The target is a bacterial protein described only as a conserved domain protein. Its binding site consists mostly of strands and loops, with both hydrophobic and polar side chains. The binder is a 70-residue minibinder that meets this site with two helices and the loop between them. All structures and effects on binding here come from computer prediction, not from experiment.

Target sequence: MSTRKRRMSHLGYTPLPGAQIRYIITAGKQIVALTGFGAAAWQTAPRDKFIGWTHDQRKKNLNLITNNARFLILPWVKSKNLASRILSLTARRLPDDWEEKYNIRPVLLESFVQKNLFSGTCYKAANWVNVGQTKGRGKLGPAGKISVPIKDIWLYPLAKKFRLFLKN

Starting binder: MSAREQRMVEIQDDLADAINALRAVKGLPPQNNQQRPVEDGDDDDDDEKIAALEAVIKQLVAELRELLAQ

The predicted pose of the binder on its target:
């Protein structure tokens, strides 16, 4: 894998709110899965604690994180370990594709996965790290109102020294 | 973006919705699709809903495969 010299990110907060890369996964001529990567979540405590960054570092460097926002396997596809293999293949491909399209090379992937979904098992099998859960609290406040589903937060470092980039 | 690329994006979004609607009818949890709004379900026989959703998914997949071959 080439190590491209990181040049000039001329400013620390070039926002990418609409950035997306989508993959159609095939086996031969058959479509078997759809994956997609997009912008990172603005704030989530377990991820931010795992990185150890300040608010200013997060504001500056959030665009170095990319979210696996879509991961769907077609309903008639039955293949053991396919999901984790797809995650591994796309995680290998994404940094080059993202850099080509947006001129930014991501250093960390994230995904938010509702508990008890098969997707959590595949993230573990693809060597992602579970760093905690969302709080499940809606915007209506803490008084026991509407709750949203709790999601596991899975992270995948794309570089050994990913914290150096994120805390710069 | 070309009209072909635009249609392929639309099909992928429609497939994500249809796949998760099918899973909901079957009582299965959704697959990861964080960019969706939801839902609606109602009250015909679940077997008829399943067959209709499977037909929609098959048509969308066939169109997507055709576009990929161009």
């Amino acid at each position: 894998m080439s190590t491209r010299k990181r040049r000039m990110s001329h400013l620390g907060y070039t926002p990418l709110p609409g950035a997306q890369i989508r993959y159609i996964i095939t086996a031969g001529k058959q479509i078997v899965a759809l994956t997609g990567f997009g912008a990172a979540a603005w704030q989530t405590a377990p991820r931010d604690k795992f990185i150890g960054w300040t608010h200013d570092q997060r504001k500056k460097n959030l665009n170095l994180i990319t979210n696996n926002a879509r991961f769907l396997i077609l309903p008639w596809v039955k293949s053991k370990n396919l999901a984790s293999r797809i995650l591994s293949l796309t995680a290998r491909r994404l940094p080059d594709d993202w850099e080509e399209k947006y001129n930014i090379r991501p250093v960390l992937l994230e995904s938010f996965v509702q508990k008890n979904l098969f997707s959590g098992t595949c993230y573990k099998a693809a060597n992602w790290v579970n760093v905690g859960q969302t709080k499940g609290r809606g915007k209506l406040g803490p008084a026991g109102k509407i709750s949203v589903p709790i999601k596991d937060i899975w992270l995948y470092p794309l570089a050994k020294k990913f914290r150096l980039f994120l805390k710069n | 973006m070309s009209a072909r690329e635009q249609r392929m994006v639309e099909i992928q979004d429609d497939l994500a919705d249809a796949i998760n609607a099918l899973r909901a009818v079957k009582g299965l949890p959704p697959q990861n699709n964080q960019q969706r709004p939801v839902e609606d379900g109602d009250d015909d026989d679940d077997d008829e809903k399943i067959a209709a959703l499977e037909a929609v998914i098959k048509q969308l997949v066939a169109e997507l495969r055709e576009l990929l071959a161009q």

Each round makes changes to the parent, the best binder so far.

## Round 1: Leu15Ile and Ile57Met

Binder Leu15, in the first helix, touches target Leu34. Binder Ile57, in the second, rests against target Pro75 and Trp76. Is the pair Leu15Ile and Ile57Met a predicted upgrade?

No, it is a sideways move, and the parent stays. Both new side chains remain hydrophobic and keep the same partners, which may be why little changes.

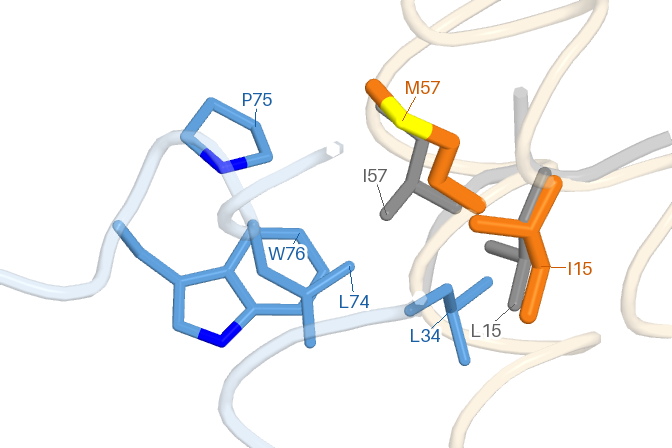
Ile57Met and Leu15Ile near target Leu34, Pro75 and Trp76, with old side chains gray, new ones orange and target residues blue. Each close-up shows one of several predicted models, with close polar atoms joined by dashes; the text goes by what most predictions agree on, which may be fewer bonds.

## Round 2: Val61Ala and Arg65Glu

In the binder's second helix, Val61 touches target Leu74 and Trp76, while Arg65 touches target Ile31 and hydrogen-bonds to the backbone of target Lys29. Would Val61Ala with Arg65Glu alter predicted binding?

Yes, it comes out weaker, so the parent stays. Ala61 is too short to reach target Leu74, and Glu65 hydrogen-bonds to the backbone of target Ile31 instead of Lys29. Either difference could contribute.

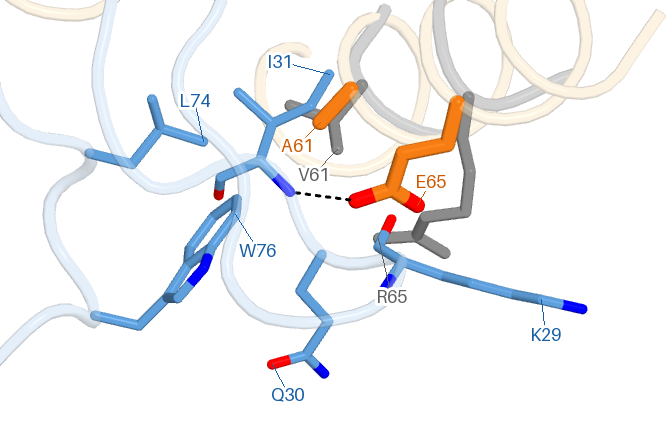
Arg65Glu and Val61Ala with target Lys29, Ile31, Leu74 and Trp76.

## Round 3: Asp13Arg and Asn33Gly

Binder Asp13, in the first helix, forms salt bridges with target Arg22 and Arg70. Asn33, in the binder's loop, hydrogen-bonds to that same Arg70. Is the predicted effect of Asp13Arg with Asn33Gly positive, negative or null?

Negative, and both are dropped. Arg13 only grazes target Arg70, and Gly33 loses the hydrogen bond. A positive charge probably sits poorly beside the target's arginines, though glycine may also loosen the loop.

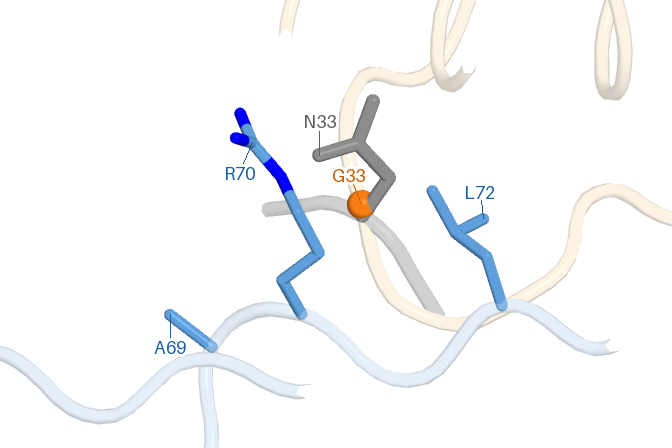
Asn33Gly with target Ala69, Arg70 and Leu72.

## Round 4: Gln35Ala and Leu64Phe

Gln35, in the binder's loop, hydrogen-bonds to target Gln20. Leu64, in its second helix, lies against target Ile24 and Ile31. True or false: with Gln35Ala and Leu64Phe, the binder is no longer predicted to bind as well as the parent.

True, it does far worse, and the parent stays. The model cannot place the binder reliably, so new contacts are unknown. The ring may crowd the target's isoleucines, or the lost hydrogen bond may matter.

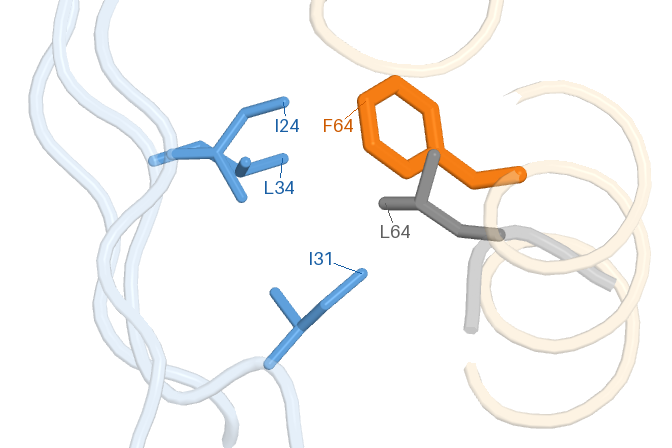
Leu64Phe with target Ile24, Ile31 and Leu34.

## Round 5: Gln12Arg and Val61Ile

Binder Gln12, in the first helix, touches target Ile24 and Leu34, and binder Val61 touches target Leu74 and Trp76. Is Gln12Arg with Val61Ile an upgrade for predicted binding?

No, it is a large downgrade and is discarded. No dependable pose emerges. Arginine could be repelled by target Arg22 and Arg70, and isoleucine adds bulk, but the cause is unresolved.

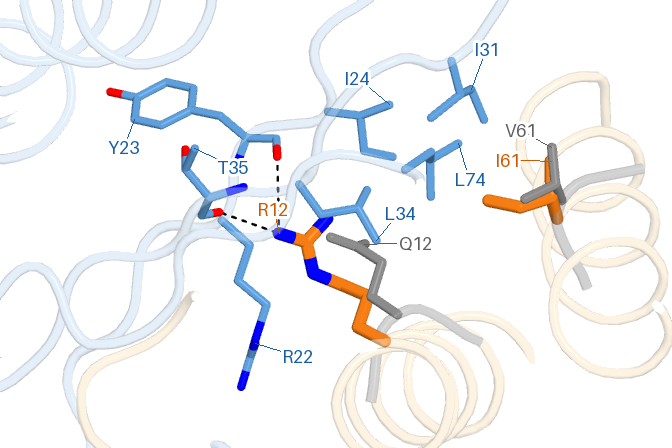
Gln12Arg and Val61Ile with target Arg22, Ile24, Ile31, Leu34 and Leu74.

## Round 6: Gln12His, Ile19Met and Gln34Tyr

Binder Gln12 touches target Ile24 and Leu34, and Ile19, further along the helix, touches target Leu74 and Pro75. Gln34, in the binder's loop, lies against and hydrogen-bonds to target Ala69 and Phe112, and also bonds to target Asn67. Would Gln12His, Ile19Met and Gln34Tyr together alter predicted binding?

Yes, it comes out stronger, and this becomes the parent. The pose shifts. His12 nestles among target Arg22, Leu34 and Arg70, hydrogen-bonding to Arg70 and the Tyr23 backbone. Met19 meets target Leu72 and Leu74, while Tyr34 has no lasting contact. Histidine's compact ring can both donate and accept hydrogen bonds, which plausibly suits this spot, but the credit belongs to the set.

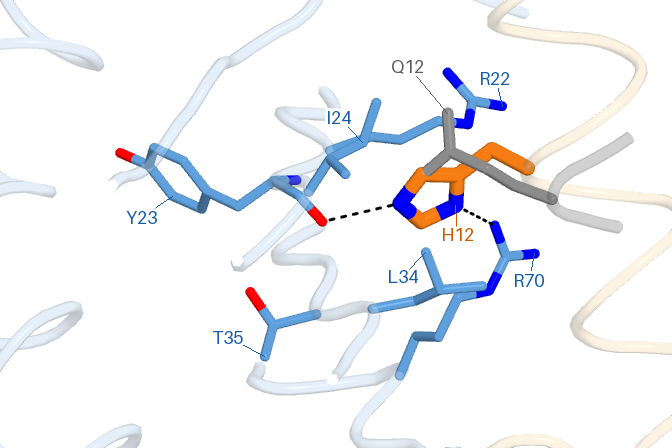
Gln12His with target Arg22, Tyr23, Leu34 and Arg70.

## Round 7: His12Arg and Leu22Phe

Binder His12 has the contacts just described, and Leu22, in the same helix, touches target Pro75. Is the predicted effect of His12Arg with Leu22Phe positive, negative or null?

Strongly negative, so the parent stays. The binder's placement becomes uncertain. Arginine at position 12 again accompanies a large loss, consistent with charge repulsion, although Phe22 could share the blame.

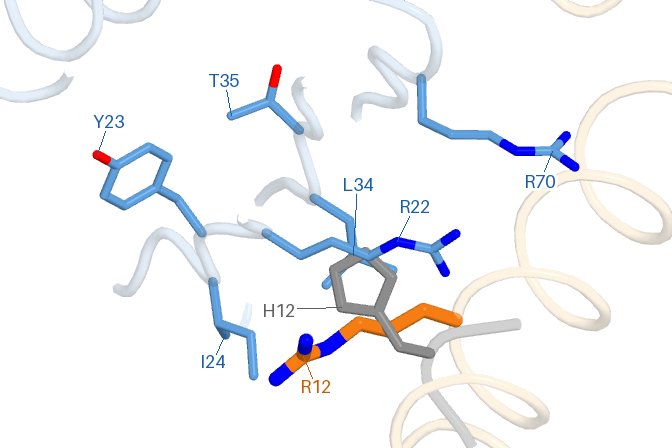
His12Arg with target Arg22, Tyr23, Leu34 and Arg70.

## Round 8: Met8Trp and His12Met

Binder Met8 only brushes target Ile24, a helical turn from where His12 bonds to target Tyr23 and Arg70. True or false: with Met8Trp and His12Met, predicted binding falls short of the parent's.

True, by a wide margin, and neither is kept. There is no trustworthy pose to inspect. Methionine cannot reproduce histidine's side-chain hydrogen bonds, and tryptophan may be too bulky.

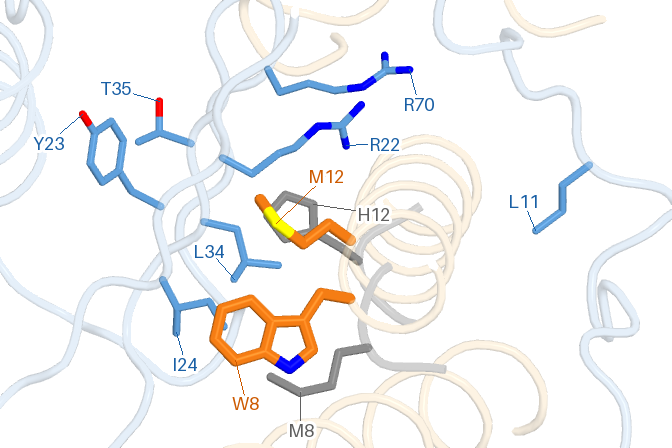
His12Met and Met8Trp with target Leu11, Arg22, Ile24 and Arg70.

## Round 9: His12Gln and Met19Ile

Binder His12 sits among target Arg22, Leu34 and Arg70, and binder Met19 touches target Leu72 and Leu74. Is restoring the starting residues, with His12Gln and Met19Ile, a predicted upgrade?

No, it is a steep downgrade with no reliable pose, and the parent stays. This variant is the starting binder plus Gln34Tyr, so tyrosine alone does not explain round 6. The gain appears to need His12, Met19 or both.

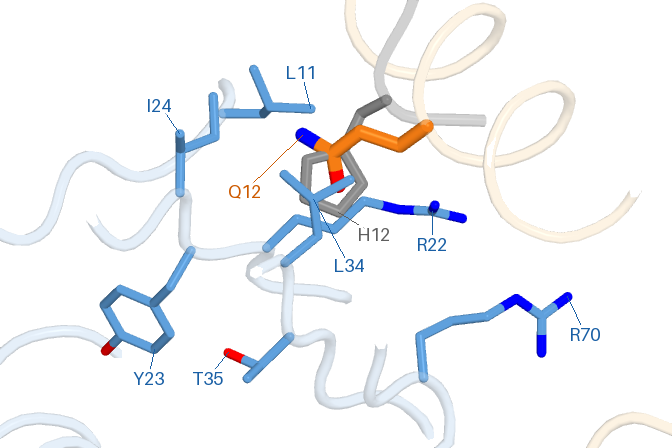
His12Gln with target Arg22, Tyr23, Leu34 and Arg70.

## Round 10: Asp14Glu and Ala24His

Binder Asp14 and Ala24, both in the first helix, have no persistent contact with the target. Would Asp14Glu with Ala24His alter predicted binding?

Yes, it comes out stronger, and both are carried forward. The pose shifts, yet neither new residue settles against the target. The contacts do not explain this gain.

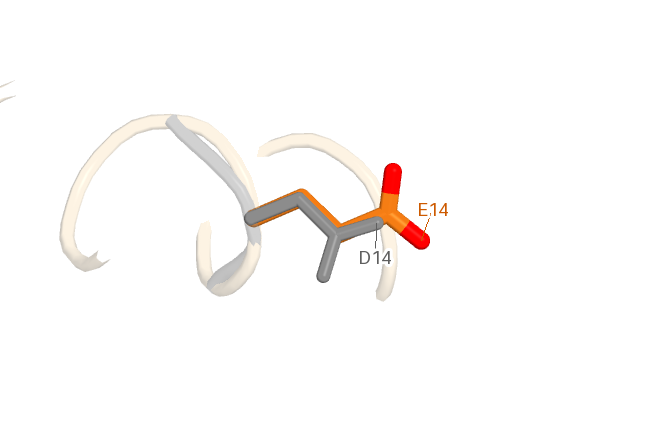
Asp14Glu, with no target residue close enough to be drawn.

## Round 11: Met19Asp and Lys58Arg

Binder Met19 touches target Leu72 and Leu74, and Lys58, in the second helix, lies along target Trp76. Is the predicted effect of Met19Asp with Lys58Arg positive, negative or null?

Strongly negative, and the parent stays. Arg58 keeps its contact, but Asp19 reaches only target Leu72. The pose shifts, and binder His12 loses hydrogen bonds to target Tyr23, Thr35 and Arg70 while gaining one to Arg22. A carboxylate on a hydrophobic patch is the likelier problem.

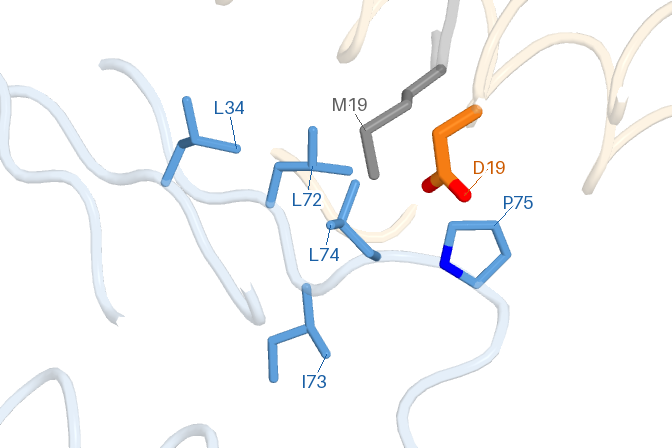
Met19Asp with target Leu72, Leu74 and Pro75.

## Round 12: Leu15Ile and Ile57Met

In the current parent, binder Leu15 touches target Leu34, and binder Ile57 touches only target Trp76. True or false: with Leu15Ile and Ile57Met, the binder is no longer expected to bind as well.

False, it is predicted to bind better and becomes the parent. Ile15 keeps its contact, Met57 spans target Pro75 and Trp76, and binder Met19 also reaches Pro75 as the pose shifts. This pair made no real difference in round 1. It may help now by restoring contact with the proline, which the starting binder already had.

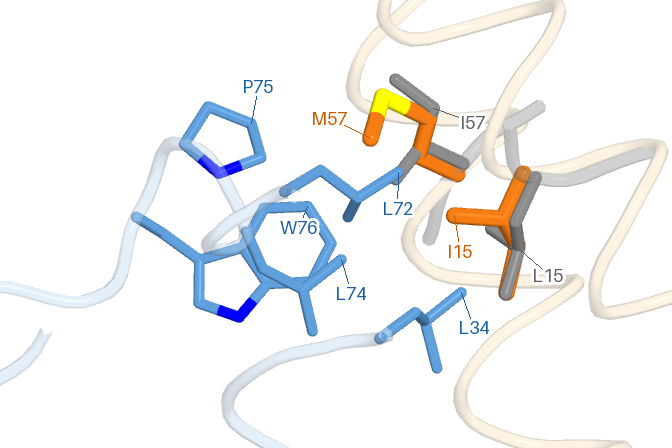
Ile57Met and Leu15Ile with target Leu34, Pro75 and Trp76.

## Round 13: Val9Glu and Asp13Leu

In the binder's first helix, Val9 touches target Arg22, and Asp13 forms salt bridges with target Arg22 and Arg70. Is Val9Glu with Asp13Leu a predicted upgrade?

No, it is a large downgrade, and both are dropped. Glu9 forms a salt bridge with target Arg22, but Leu13 hardly reaches that residue, and binder His12 loses its backbone hydrogen bonds to the target. An acid at position 9 apparently cannot stand in for one at 13.

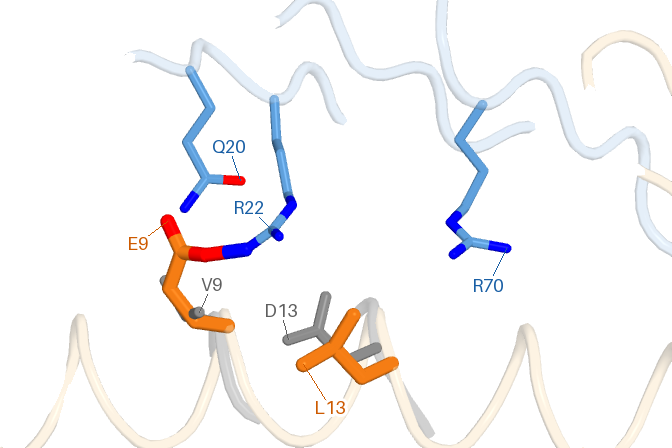
Val9Glu and Asp13Leu with target Gln20, Arg22 and Arg70.

## Round 14: Val61Ala and Arg65Glu

Binder Val61 now touches target Ile31, Leu74 and Trp76, while binder Arg65 touches only target Ile31. Would Val61Ala with Arg65Glu alter predicted binding?

No, it is essentially unchanged, and the parent stays. Ala61 keeps only target Trp76, while Glu65 touches target Gln30 and Ile31 and bonds to the latter's backbone. Unlike in round 2, Arg65 has no hydrogen bond to lose, which may explain the milder outcome.

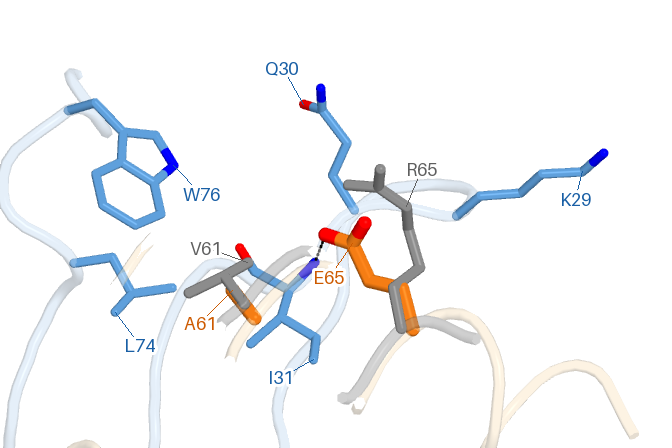
Arg65Glu and Val61Ala with target Gln30, Ile31, Leu74 and Trp76.

## Round 15: His12Ile, Tyr34Gln and Lys58Glu

Binder His12 hydrogen-bonds to target Tyr23, Thr35 and Arg70. Binder Tyr34 skims target Leu72, and binder Lys58 lies along target Trp76. Is the predicted effect of His12Ile, Tyr34Gln and Lys58Glu positive, negative or null?

Strongly negative, so none is kept. Ile12 touches target Arg22, Ile24 and Leu34 but forms no hydrogen bonds. Gln34 remains peripheral, and Glu58 still meets target Trp76. The lost bonds are the most plausible cause, though these changes are not tested separately.

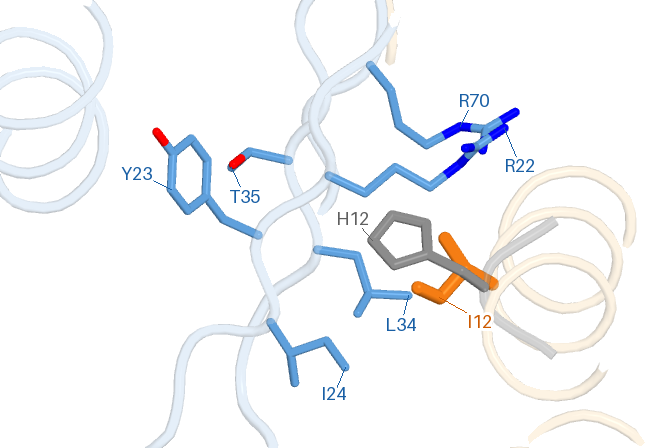
His12Ile with target Arg22, Ile24, Leu34 and Arg70.

## Round 16: Met19Ile and Lys58Arg

Binder Met19 touches target Leu72 and Pro75, and binder Lys58 touches target Trp76. True or false: with Met19Ile and Lys58Arg, predicted binding no longer matches the parent's.

True, it is weaker, and the parent stays. Ile19 loses target Pro75, while Arg58 keeps its contact. Methionine's longer, flexible chain may cover this patch better, but Arg58, also present in round 11, could contribute.

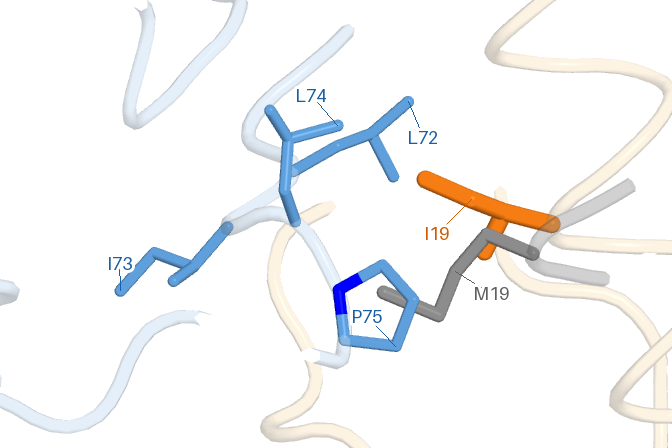
Met19Ile with target Leu72, Leu74 and Pro75.

## The overall best design

The design from round 12 is the best, with a confidently modelled interface and far better predicted binding than the start. It carries Gln12His, Asp14Glu, Leu15Ile, Ile19Met, Ala24His, Gln34Tyr and Ile57Met.

Final binder: MSAREQRMVEIHDEIADAMNALRHVKGLPPQNNYQRPVEDGDDDDDDEKIAALEAVMKQLVAELRELLAQ

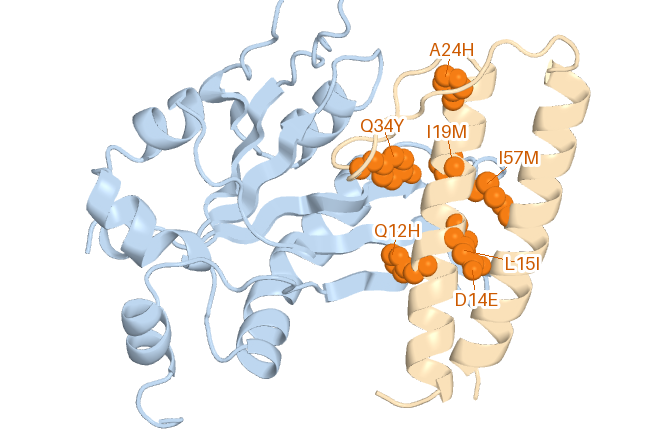
The final complex, with the target pale blue, the binder pale orange and side chains that differ from the start as orange spheres.

## What this target wants

The predictions favor a polar anchor beside target Arg22 and Arg70: histidine at binder position 12 for hydrogen bonds and aspartate at 13 for salt bridges. Every variant replacing either one fares worse, though always alongside other changes.

They also favor hydrophobic side chains along both binder helices. Ile15 covers target Leu34, Met19 covers target Leu72 and Pro75, Met57 covers target Pro75 and Trp76, and Leu64 covers target Ile24 and Ile31. Binder positions 61 and 65 seem more forgiving, depending on the parent.

The predictions argue against arginine or aliphatic residues at binder positions 12 and 13, and against an acid at 19. More tentatively, they discourage large aromatic rings at 8, 22 and 64.